Designing a Four-Stranded Minibinder against a Phosphopantetheinyl Transferase

The target is the 4'-phosphopantetheinyl transferase EntD from Salinispora arenicola, possibly one domain of the full protein. Enzymes of this family attach the phosphopantetheine arm to carrier proteins.

Target sequence: MRDLLPPSVAVAVAELPDWEGALLPEEQAGLSDQAVASRRRDFTAGRVCARRAISALGRPPVAVPTAANRAPIWPTGVVGAITHTHGYCAAAAANADEVRSVGLDAEQHKQLSPGVLRMICLPEEEALLRRLPAGTFWPTVVFSAKETIYKVWHPIVGTWLDFHDAVVTLDPQAGRFTARIAPARVDAAPVDDPPAVVSGWFSVDGGLVRTAAVLLPA

The binder is a minibinder of 67 residues, built from four strands and a long loop that follows the last of them.

Starting binder sequence: KEKILPKASGPVDEESAQLLFILQKDDIRIVVLVEFEKTEDGEWKANPRQIGPGDNYPADDIEVEVN

Computed backbone of the complex, before any changes:
């Protein structure tokens, strides 16, 4: 994950079995008292990674609580995102005056069913993906890229973004993706300069798909 | 307020299948991917996970029965 983001973005990673740490009191409310042990471990790892990423910026590793809409609450002046999948957790953080938004995503490198693929990918994306080298489940890379894009989009715009509202193109040789965002709703982006084109990086190794993107200030 | 949006499902191979659905909670999209795998005992196991900015809400609150 760190190799997918510029030096201005701090990244922390936790992988099984080697993750440790505890929630801060302000973070506890985001987790049910009835959560099973594996859920508690995953949520805790996410918040520990978030605090470690904040610390790597040279900032106090303060608590990262959960908003009513379930999004992490980053400290004033910090933008960030958290991702987890089985056995892997990562968080990214950056200074808000240097980075407008950041997104990241990790997925198991597995084939998508045809129905799930069509929900995620546009016909034009499917056509382009058929031209890419064999040996990678490219629709899964597009899925991860679209999750990353939503994490970039939502903190800025605050509105819904569907899978088909973005068109992703991949460059496997460079390990890059580009997303062009065009929401179908006329009033979907009631902010100045909403994200329209977002570029990022991806990797496929160790049974994981990883994607990340940074949106710089205008 | 939670809202269940369009979903997709289907087999991946003889021993696995997927269900993807989207929950809208206020202004946030929460993606739920449920992976179904056939165990050695011949029973199906569901492994739900949440994907998105929040990781707390539907993945560990979702029970899925395979009939």
């Amino acid at each position: 994950m760190r190799d997918l983001l510029p030096p201005s973005v701090a990244v922390a990673v936790a992988e099984l079995p080697d993750w440790e740490g505890a929630l801060l009191p302000e973070e506890q409310a985001g987790l049910s008292d009835q959560a099973v042990a594996s859920r508690r471990r995953d949520f805790t790892a996410g918040r520990v990674c978030a605090r470690r990423a904040i610390s790597a910026l040279g900032r106090p590793p303060v608590a990262v609580p959960t908003a009513a809409n379930r999004a992490p609450i980053w400290p004033t002046g910090v933008v960030g995102a958290i991702t987890h999948t089985h056995g892997y957790c990562a968080a990214a953080a950056a200074n808000a005056d240097e980075v407008r938004s950041v997104g990241l995503d990790a997925e198991q490198h597995k084939q998508l069913s045809p129905g799930v693929l069509r929900m995620i990918c546009l016909p034009e994306e499917e056509a382009l993906l058929r031209r890419l080298p064999a040996g990678t489940f490219w629709p899964t890379v597009v899925f991860s890229a679209k999750e990353t894009i939503y994490k970039v989009w939502h903190p800025i715009v605050g509105t819904w973004l569907d899978f088909h509202d973005a068109v992703v193109t991949l460059d496997p040789q460079a390990g890059r993706f580009t997303a062009r965002i065009a929401p179908a709703r006329v009033d979907a982006a009631p902010v100045d300069d909403p994200p329209a084109v977002v570029s990022g990086w991806f990797s496929v190794d160790g049974g994981l798909v990883r994607t990340a993107a940074v949106l710089l200030p205008a | 307020k939670e809202k269940i949006l369009p979903k997709a499902s289907g087999p991946v191979d003889e021993e696995s299948a997927q269900l993807l659905f989207i929950l809208q909670k206020d202004d946030i999209r929460i993606v739920v991917l449920v992976e179904f795998e056939k165990t050695e005992d011949g029973e199906w196991k569901a492994n739900p996970r949440q994907i998105g900015p929040g990781d707390n809400y539907p993945a560990d609150d979702i029970e899925v029965e395979v009939n």

The structures described here are computer models, and whether an edit raises, lowers or preserves binding was likewise judged by computation, not by experiment.

In the starting model, the binder's first two strands lie against a stretch of the target running from Gln111 to Met119. Ala8, Leu20 and Ile22 of the binder supply nonpolar contact there, while the side chain of Gln18 hydrogen-bonds to the target's backbone at Gln111 and Ser113. The third strand carries Ile28 to the target's Asn69, Arg29 to its Trp160 and Val31 to its Phe163. On the fourth strand, Ile51 meets the target's Phe143 and Glu147. The loop, from Pro53 onward, reaches a more polar region that includes the target's Arg39, Arg70 and His84. Each trial below is compared with the reference, the best design so far.

1. Trial 1 puts aspartate in place of Ala8 and serine in place of Gln18. The pair is predicted to weaken binding, so the starting design remains the reference. Ala8 sits on the first strand against the target's Gly115, Val116 and Met119, and Gln18 on the second, bonded to the target's backbone and resting on its Leu112. The variant has no reliable modelled pose, so its new contacts cannot be read. A fair inference is that a charge is poorly suited to the nonpolar surface near Met119, though the two edits cannot be separated.

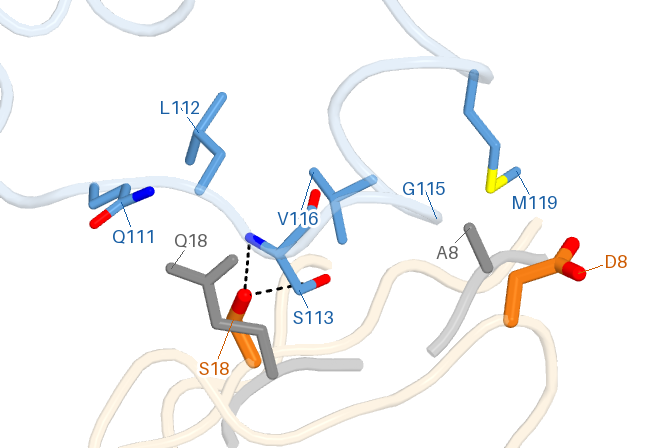
Close-up of aspartate in place of Ala8 and serine in place of Gln18, with the old side chains in gray, the new ones in orange and target residues including Gln111, Ser113 and Met119 in blue. These views use one predicted model apiece and draw its polar contacts as dashes; the text follows the consensus of the predictions, so the two can differ.

2. Trial 2 combines aspartate in place of Ala8, valine in place of Leu20 and glutamate in place of Asp55. This set is predicted to be deleterious, and the reference is unchanged. Leu20 packs on the target's Val116 and Met119. Asp55, in the loop, hydrogen-bonds to the target's His84 and, through its own backbone, to Arg39. Again the variant's pose is too uncertain to interpret. Valine is smaller than leucine and may fill less of the nonpolar surface, but the blame cannot be divided among the three edits.

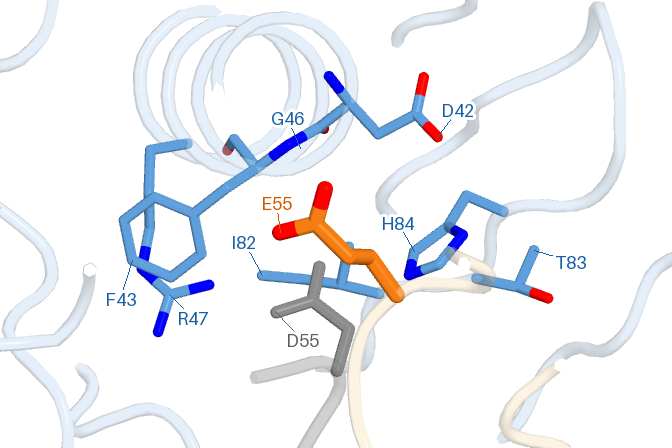
Close-up of glutamate in place of Asp55, with the variant laid onto the earlier design's pose and target residues including Arg47, Thr83 and His84 drawn.

3. Trial 3 introduces arginine in place of Pro6, phenylalanine in place of Leu33 and leucine in place of Gly52. Together they are predicted to strengthen binding by a large margin, and all three are carried forward. Pro6 and Gly52 had made only slight contact. Arg6 now packs on the target's Met119 and forms a salt bridge with its Asp162, while Leu52 packs on Glu147 and Tyr150. Phe33 comes only lightly near Leu112 and Val116. Elsewhere, Asp55 gains a salt bridge with the target's Arg47 but no longer packs on His84. The added contact at several places probably explains the gain jointly; no single edit can claim it.

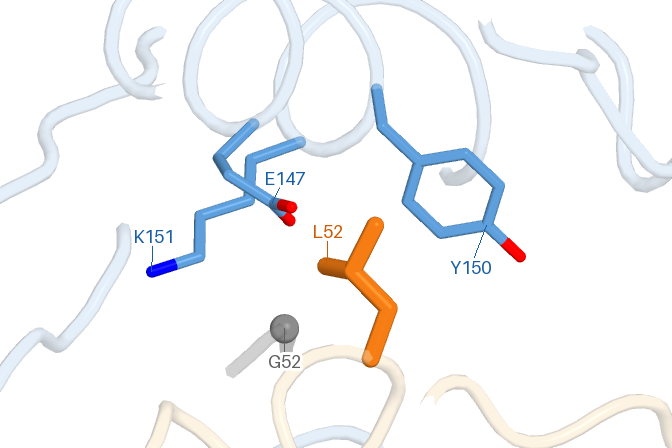
Close-up of leucine in place of Gly52, with the target's Glu147, Tyr150 and Lys151.

4. Trial 4 tests leucine in place of Gly10, leucine in place of Tyr57 and tyrosine in place of Asp60. The combination is predicted to weaken binding greatly, and the reference from trial 3 stands. Leu10 does gain packing on the target's Pro114. In the loop, however, Tyr57 gives up its backbone hydrogen bond to His84 when it becomes leucine, although nonpolar contact with Phe43 and His84 remains. Asp60 had a salt bridge with the target's Arg39; Tyr60 only grazes that residue. Removing a negative charge beside an arginine is a likely contributor, but contacts of Arg6 and Val12 are lost as well.

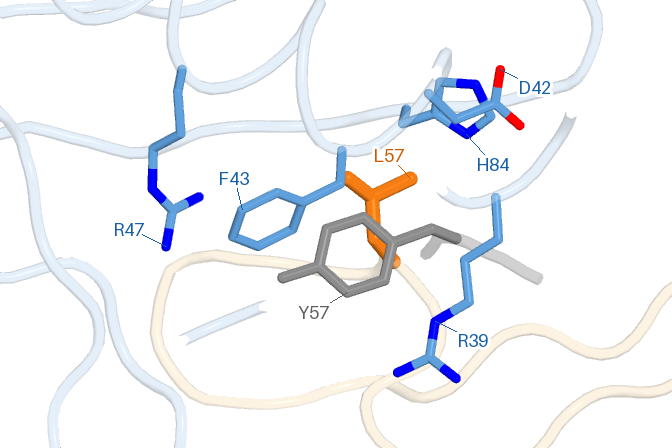
Close-up of leucine in place of Tyr57, with target residues including Arg39, Phe43 and His84.

5. Trial 5 places proline in place of Arg6, glutamine in place of Arg29 and glycine in place of Leu52. The set is predicted to be strongly deleterious, and the reference does not change. Two of the edits restore the starting residues. Pro6 makes no steady contact, and Gly52 touches the target's Tyr150 and Lys151 only slightly. Gln29 still packs on Trp160 and even hydrogen-bonds to it, but it lacks arginine's positive charge. Ile22 also loses its packing on the target's Met119 and Trp160. Losing contact at several places at once is the probable cause, with no way to apportion it.

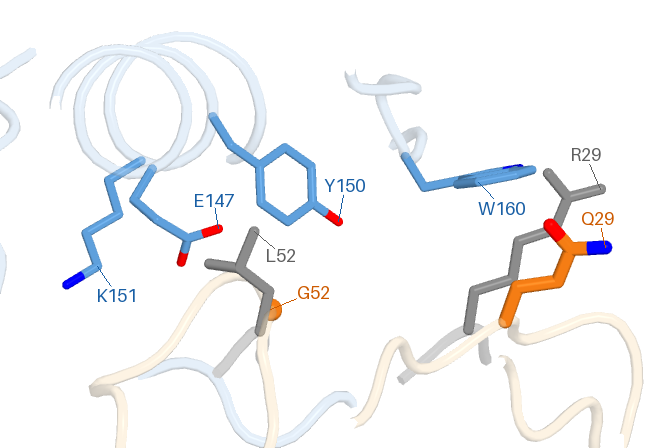
Close-up of glutamine in place of Arg29 and glycine in place of Leu52, with target residues including Glu147, Tyr150 and Trp160.

6. Trial 6 makes two edits, aspartate in place of Ser9 and valine in place of Ile51. They are predicted to strengthen binding, and both join the reference. At the edited positions little changes: residue 9 remains at the margin of the target's Ser113 and Gly115, and residue 51 still packs on Phe143 and Glu147. The differences lie elsewhere. Phe33 now packs on Leu112, Asn56 hydrogen-bonds to the target's backbone at Ala106, and the salt bridge of Asp55 shifts from Arg47 to Lys151. Why these particular edits should help is not explained by their own contacts.

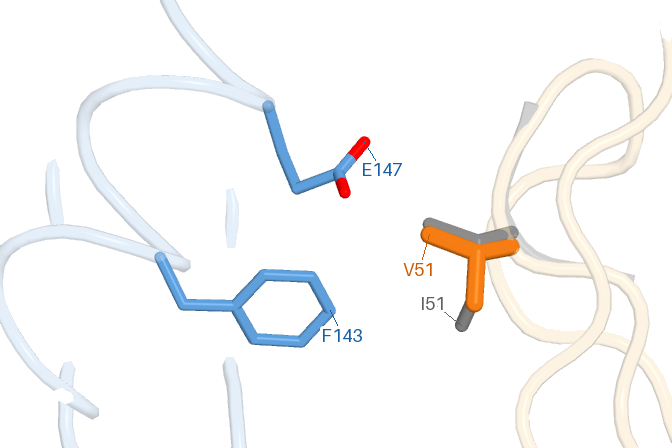
Close-up of valine in place of Ile51, with the target's Phe143 and Glu147.

7. Trial 7 brings four edits: methionine in place of Phe21, lysine in place of Arg29, alanine in place of Val31 and serine in place of Tyr57. The group is predicted to be beneficial, and all four are kept. Met21 stays at the fringe of the target's Met119, as Phe21 did, and Lys29 keeps both the positive charge and the contact with Trp160. Ala31 gives up Trp160 but holds Phe163, while Leu52 now reaches both of those target residues. Ser57 exchanges tyrosine's packing on Asp42, Phe43 and His84 for a hydrogen bond to Arg70. A small polar side chain plausibly suits this charged region, though the credit is shared.

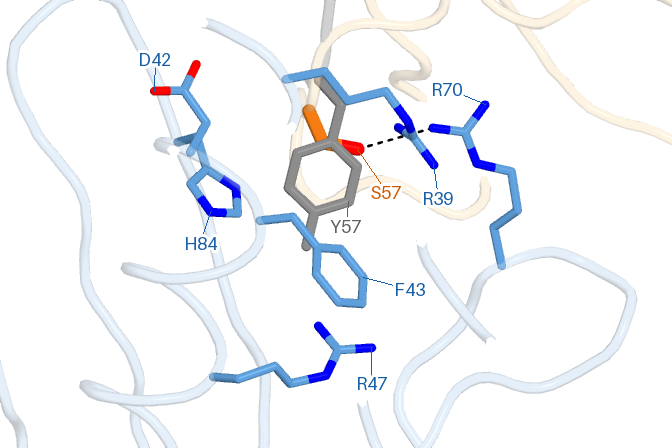
Close-up of serine in place of Tyr57, with target residues including Phe43, Arg70 and His84.

8. Trial 8 has tryptophan in place of Glu2, leucine in place of Ile28 and aspartate in place of Gln50. Binding is predicted to strengthen, and the three edits enter the reference. Trp2 has no steady contact with the target, and neither did Glu2. Leu28 packs on Ala68 and Asn69 just as isoleucine did. The clearest change is on the fourth strand, where Gln50 had hydrogen-bonded to Arg70 and to the backbone of Asn69. Asp50 instead forms a salt bridge with Arg70. Opposite charges attract, so this exchange is a reasonable source of the gain, but it is not isolated from the other two edits.

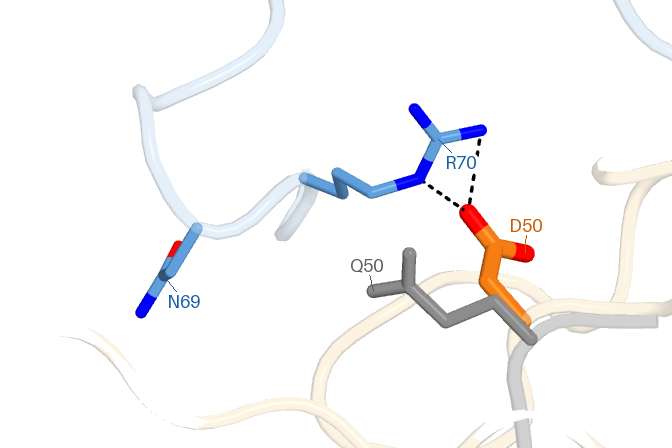
Close-up of aspartate in place of Gln50, with the target's Asn69 and Arg70.

9. Trial 9 sets asparagine in place of Arg6 and isoleucine in place of Leu28. The pair is predicted to be neutral, and the reference is left as it was. Asn6 loses the salt bridge with the target's Asp162 yet still packs on Met119. Ile28 makes the same contacts with Ala68 and Asn69 as leucine. The inference is that the charge pairing at position 6 matters little by itself, unless a small loss there is offset at position 28.

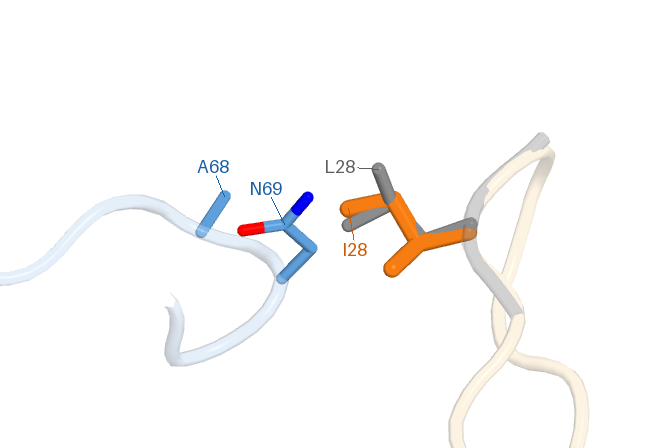
Close-up of isoleucine in place of Leu28, with the target's Ala68 and Asn69.

10. Trial 10 tries asparagine in place of Ser57 and glutamate in place of Asp61. This pair is predicted to weaken binding, and the reference holds. In the current reference, Ser57 hydrogen-bonds to the target's Arg39 and packs on His84, and Asp61 forms salt bridges with Arg39 and Arg70. Asn57 packs on Phe43 instead. Glu61 retains the negative charge but merely brushes Gln34, leaving both arginines unpaired by this residue. Loss of that charge pairing is a sensible explanation, although Asp55 and Asn56 also lose hydrogen bonds nearby.

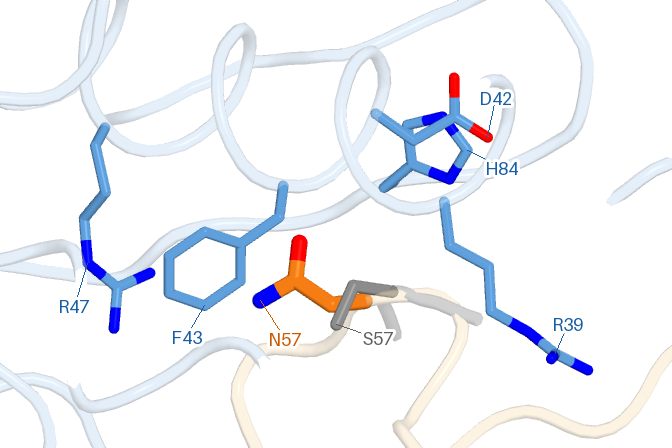
Close-up of asparagine in place of Ser57, with target residues including Arg39, Phe43 and His84.

11. Trial 11 changes the loop at three points, with serine in place of Asp55, glutamine in place of Asn56 and asparagine in place of Asp60. The result is predicted to be deleterious, and nothing is carried forward. Asp55 had a salt bridge with the target's Arg47 and backbone hydrogen bonds with His84; Ser55 has no steady contact. Asn56 had hydrogen bonds to Thr83, Glu147 and Lys151, whereas Gln56 only packs on Ile82. Asn60 makes slight contact where Asp60 packed on Val36. The lost polar contacts probably matter, but the share of each edit is unknown.

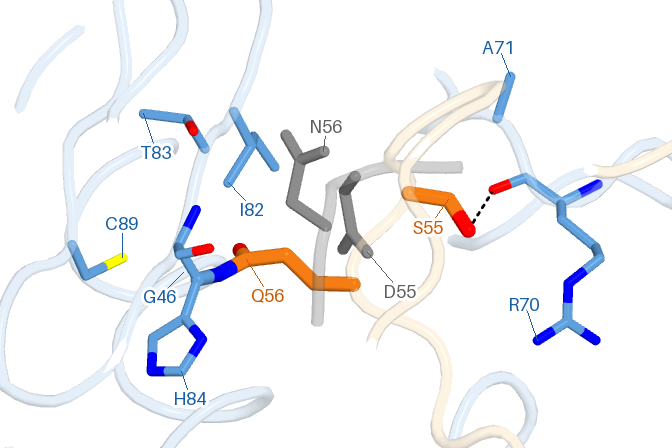
Close-up of serine in place of Asp55 and glutamine in place of Asn56, with the old binder laid onto the new pose and target residues including Ile82, Thr83 and His84.

12. Trial 12 contains glutamine in place of Glu37, tyrosine in place of Asp55 and histidine in place of Pro58. Binding is predicted to weaken, so the reference persists. Glu37, on the third strand, had a salt bridge with the target's Lys110, and Gln37 has no steady contact. Tyr55 moves its contacts to Arg70, Ala71 and Pro72, giving up Arg47 and His84. His58 loses the backbone hydrogen bond to Arg39 that Pro58 made. Two negative charges disappear from beside positive target residues, which likely hurts, though His58 may contribute too.

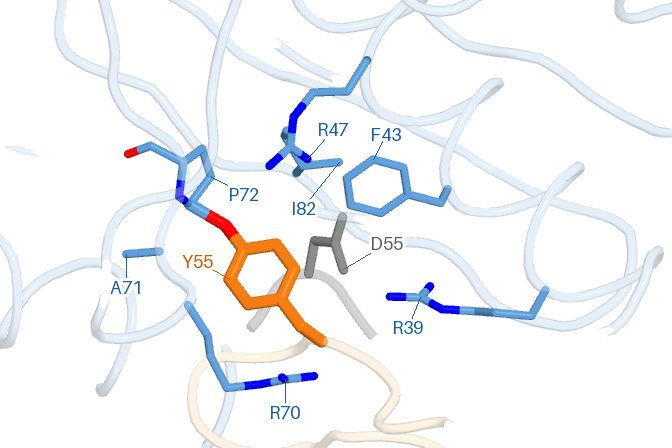
Close-up of tyrosine in place of Asp55, with target residues including Arg47, Arg70 and Pro72.

13. Trial 13 joins phenylalanine in place of Arg6, isoleucine in place of Leu19, isoleucine in place of Leu20 and glutamate in place of Asp61. The four are predicted to be deleterious as a group, and the reference is retained. Phe6 touches the target's Met119 only weakly and has no partner in Asp162. Ile19 loses a contact that was already marginal. Ile20 still packs on Val116, Met119 and Phe163, exchanging Ile120 for Phe143. Glu61 again fails to pair with Arg39 and Arg70, and although Asp60 picks up a salt bridge with Arg39, the lost pairing at position 61 remains a likely factor.

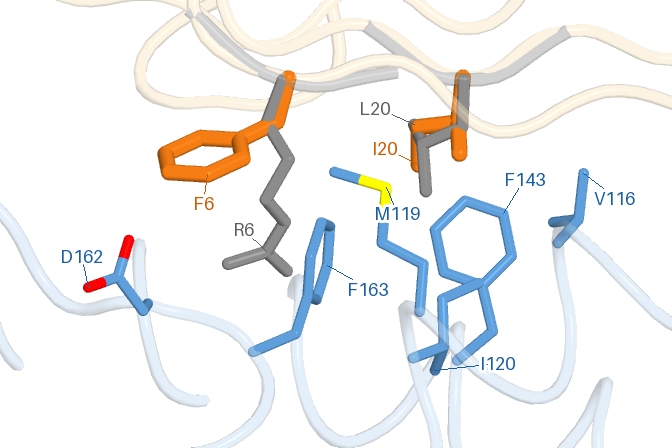
Close-up of phenylalanine in place of Arg6 and isoleucine in place of Leu20, with target residues including Met119, Asp162 and Phe163.

14. Trial 14 offers histidine in place of Asp9, tryptophan in place of Pro53 and tryptophan in place of Asp61. The prediction is of weaker binding, and the reference is not replaced. His9 stays marginal, near the target's Ser113. Trp53 keeps Ala71, Tyr150 and His154 but trades Asn69 for Arg70. Trp61 packs on Arg70, yet it cannot form the salt bridges that Asp61 made with Arg39 and Arg70. That missing charge is a probable cause, while the larger residue at position 53 brings no clear net gain in contact.

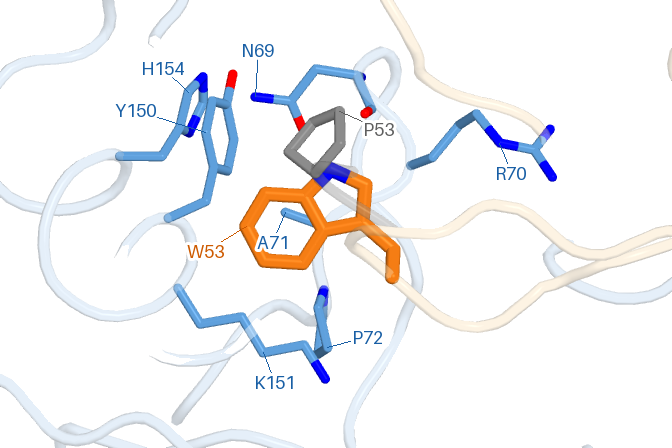
Close-up of tryptophan in place of Pro53, with the old binder laid onto the new pose and target residues including Asn69, Arg70, Tyr150 and His154.

15. Trial 15 swaps two neighbors on the fourth strand, with leucine in place of Val51 and glycine in place of Leu52. Binding is predicted to stay about the same, and the reference is kept. Gly52 gives up nearly all the packing Leu52 had on the target's Glu147, Tyr150, Trp160 and Phe163. Leu51, for its part, adds Phe143 to the contact with Glu147. Arg49 also gains a hydrogen bond to the target's backbone at His84. Nonpolar contact gained at one position may offset what is lost at the other, but the pair cannot show this directly.

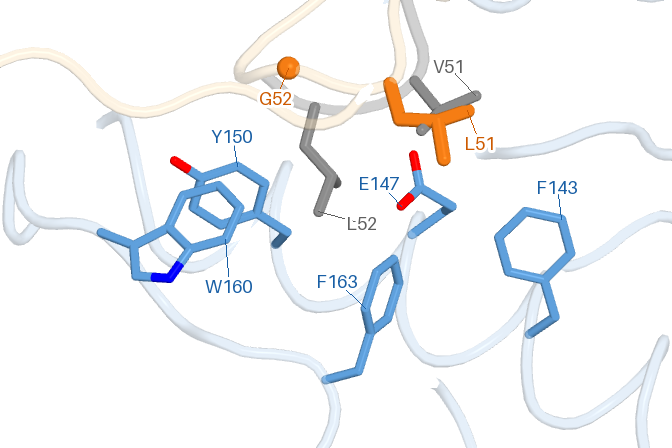
Close-up of leucine in place of Val51 and glycine in place of Leu52, with target residues including Phe143, Tyr150 and Phe163.

16. Trial 16 applies serine in place of Gln18 and tryptophan in place of each of Leu19, Lys29 and Ile30. This set is predicted to be severely deleterious, and the reference survives. Gln18 had bonded to the target's backbone at Gln111 and Ser113, Lys29 had packed on Trp160, and Ile30 on Arg70. No trustworthy pose emerges for the variant, so the fate of these contacts is unknown. Serine's shorter side chain may be unable to replace glutamine's bonds, and three large aromatic residues may be hard to accommodate.

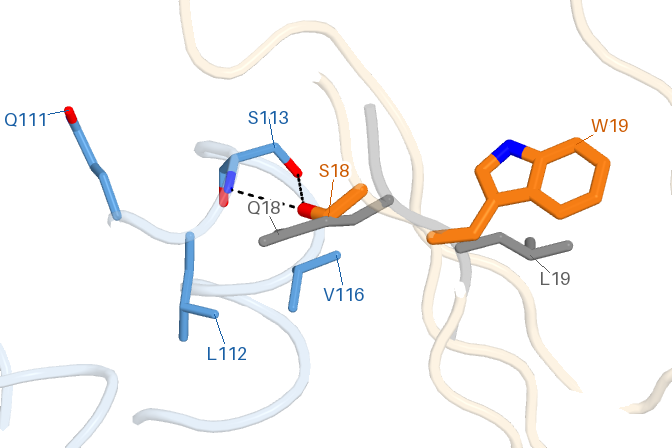
Close-up of serine in place of Gln18 and tryptophan in place of Leu19, with target residues including Gln111, Ser113 and Val116.

17. Trial 17 assembles valine in place of Leu28, glutamine in place of Ala31, leucine in place of Pro53 and phenylalanine in place of Asp61. Together they are predicted to weaken binding, and the reference endures. Val28, smaller than leucine, has no steady contact with the target's Ala68 or Asn69. Gln31 gains a hydrogen bond to Glu147 and packing on Phe163. Leu53 packs only on Arg70, abandoning Asn69, Ala71, Tyr150 and His154. Phe61 has no steady contact and no charge to pair with the arginines. Those losses probably outweigh what Gln31 gains.

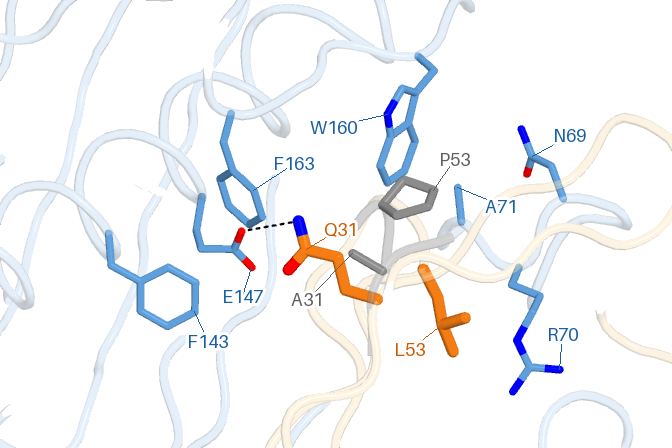
Close-up of glutamine in place of Ala31 and leucine in place of Pro53, with target residues including Asn69, Ala71, Glu147 and Phe163.

18. Trial 18 exchanges three residues, with methionine in place of Lys29, valine in place of Leu52 and threonine in place of Asn56. The trio is predicted to be deleterious, and the reference stays in place. Met29 still packs on the target's Trp160 but has no charge. Val52 keeps Glu147, Tyr150 and Trp160 and loses Phe163. Thr56 packs on Ile82 in place of the hydrogen bonds Asn56 made to Thr83, Glu147 and Lys151. The loss of those bonds is the most visible change and a reasonable suspect, though not a proven one.

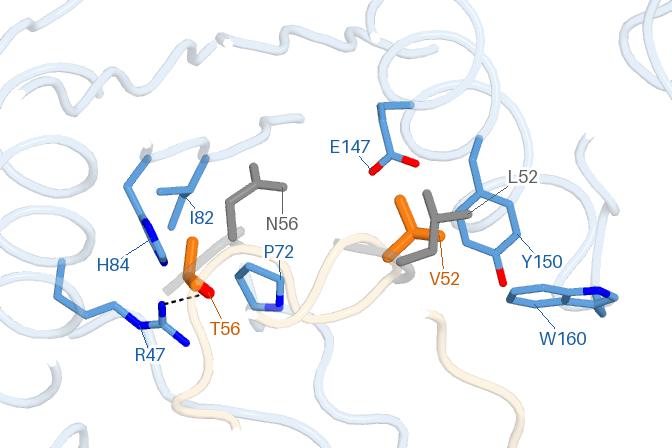
Close-up of valine in place of Leu52 and threonine in place of Asn56, with the old binder laid onto the new pose and target residues including Ile82, His84, Glu147 and Tyr150.

The best design overall is therefore the reference set in trial 8, which combines the edits of trials 3, 6, 7 and 8. It is predicted to bind far more strongly than the starting design.

Final binder sequence: KWKILRKADGPVDEESAQLLMILQKDDLKIAVFVEFEKTEDGEWKANPRDVLPGDNSPADDIEVEVN

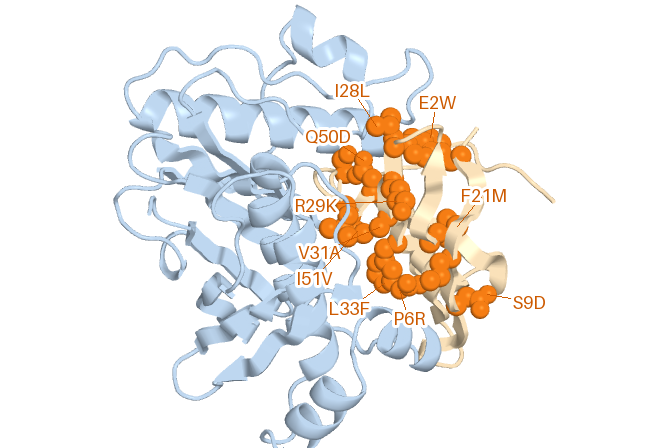
The whole final complex, with the target in pale blue, the binder in pale orange and the side chains that differ from the start shown as orange spheres.

What this target wants from a binder, as far as the predictions go, is a nonpolar strand face joined to a loop rich in negative and small polar groups. On the first two strands, they favor a small nonpolar residue at position 8, glutamine at 18 to reach the target's backbone, and leucine at 20 against Val116 and Met119. Aspartate at 8 and serine at 18 appear only in weakened designs, always in company. Position 6 is more forgiving: arginine arrived with a large gain, yet asparagine accompanies no predicted loss.

On the third strand, position 28 accepts leucine or isoleucine against Ala68 and Asn69, whereas valine loses that contact. Position 29 favors a long, positively charged side chain beside Trp160; glutamine, tryptophan and methionine all occur in weakened sets. On the fourth strand, aspartate at 50 suits Arg70. Positions 51 and 52 want aliphatic contact with the surface around Phe143, Glu147 and Tyr150, but how it is shared between them seems flexible.

The loop is the least tolerant region. Asp61 faces Arg39 and Arg70, and glutamate, tryptophan and phenylalanine all lose its salt bridges in designs predicted to be weaker. Aspartate at 55, asparagine at 56 and proline at 53 likewise have no successful replacement among those tried, and serine at 57 fares better than the bulkier residues tested there. The predictions therefore favor keeping the loop's negative charges and compact polar groups, and avoiding large or nonpolar substitutes. Because nearly every lesson comes from edits made together, each is best treated as a hypothesis to test one residue at a time.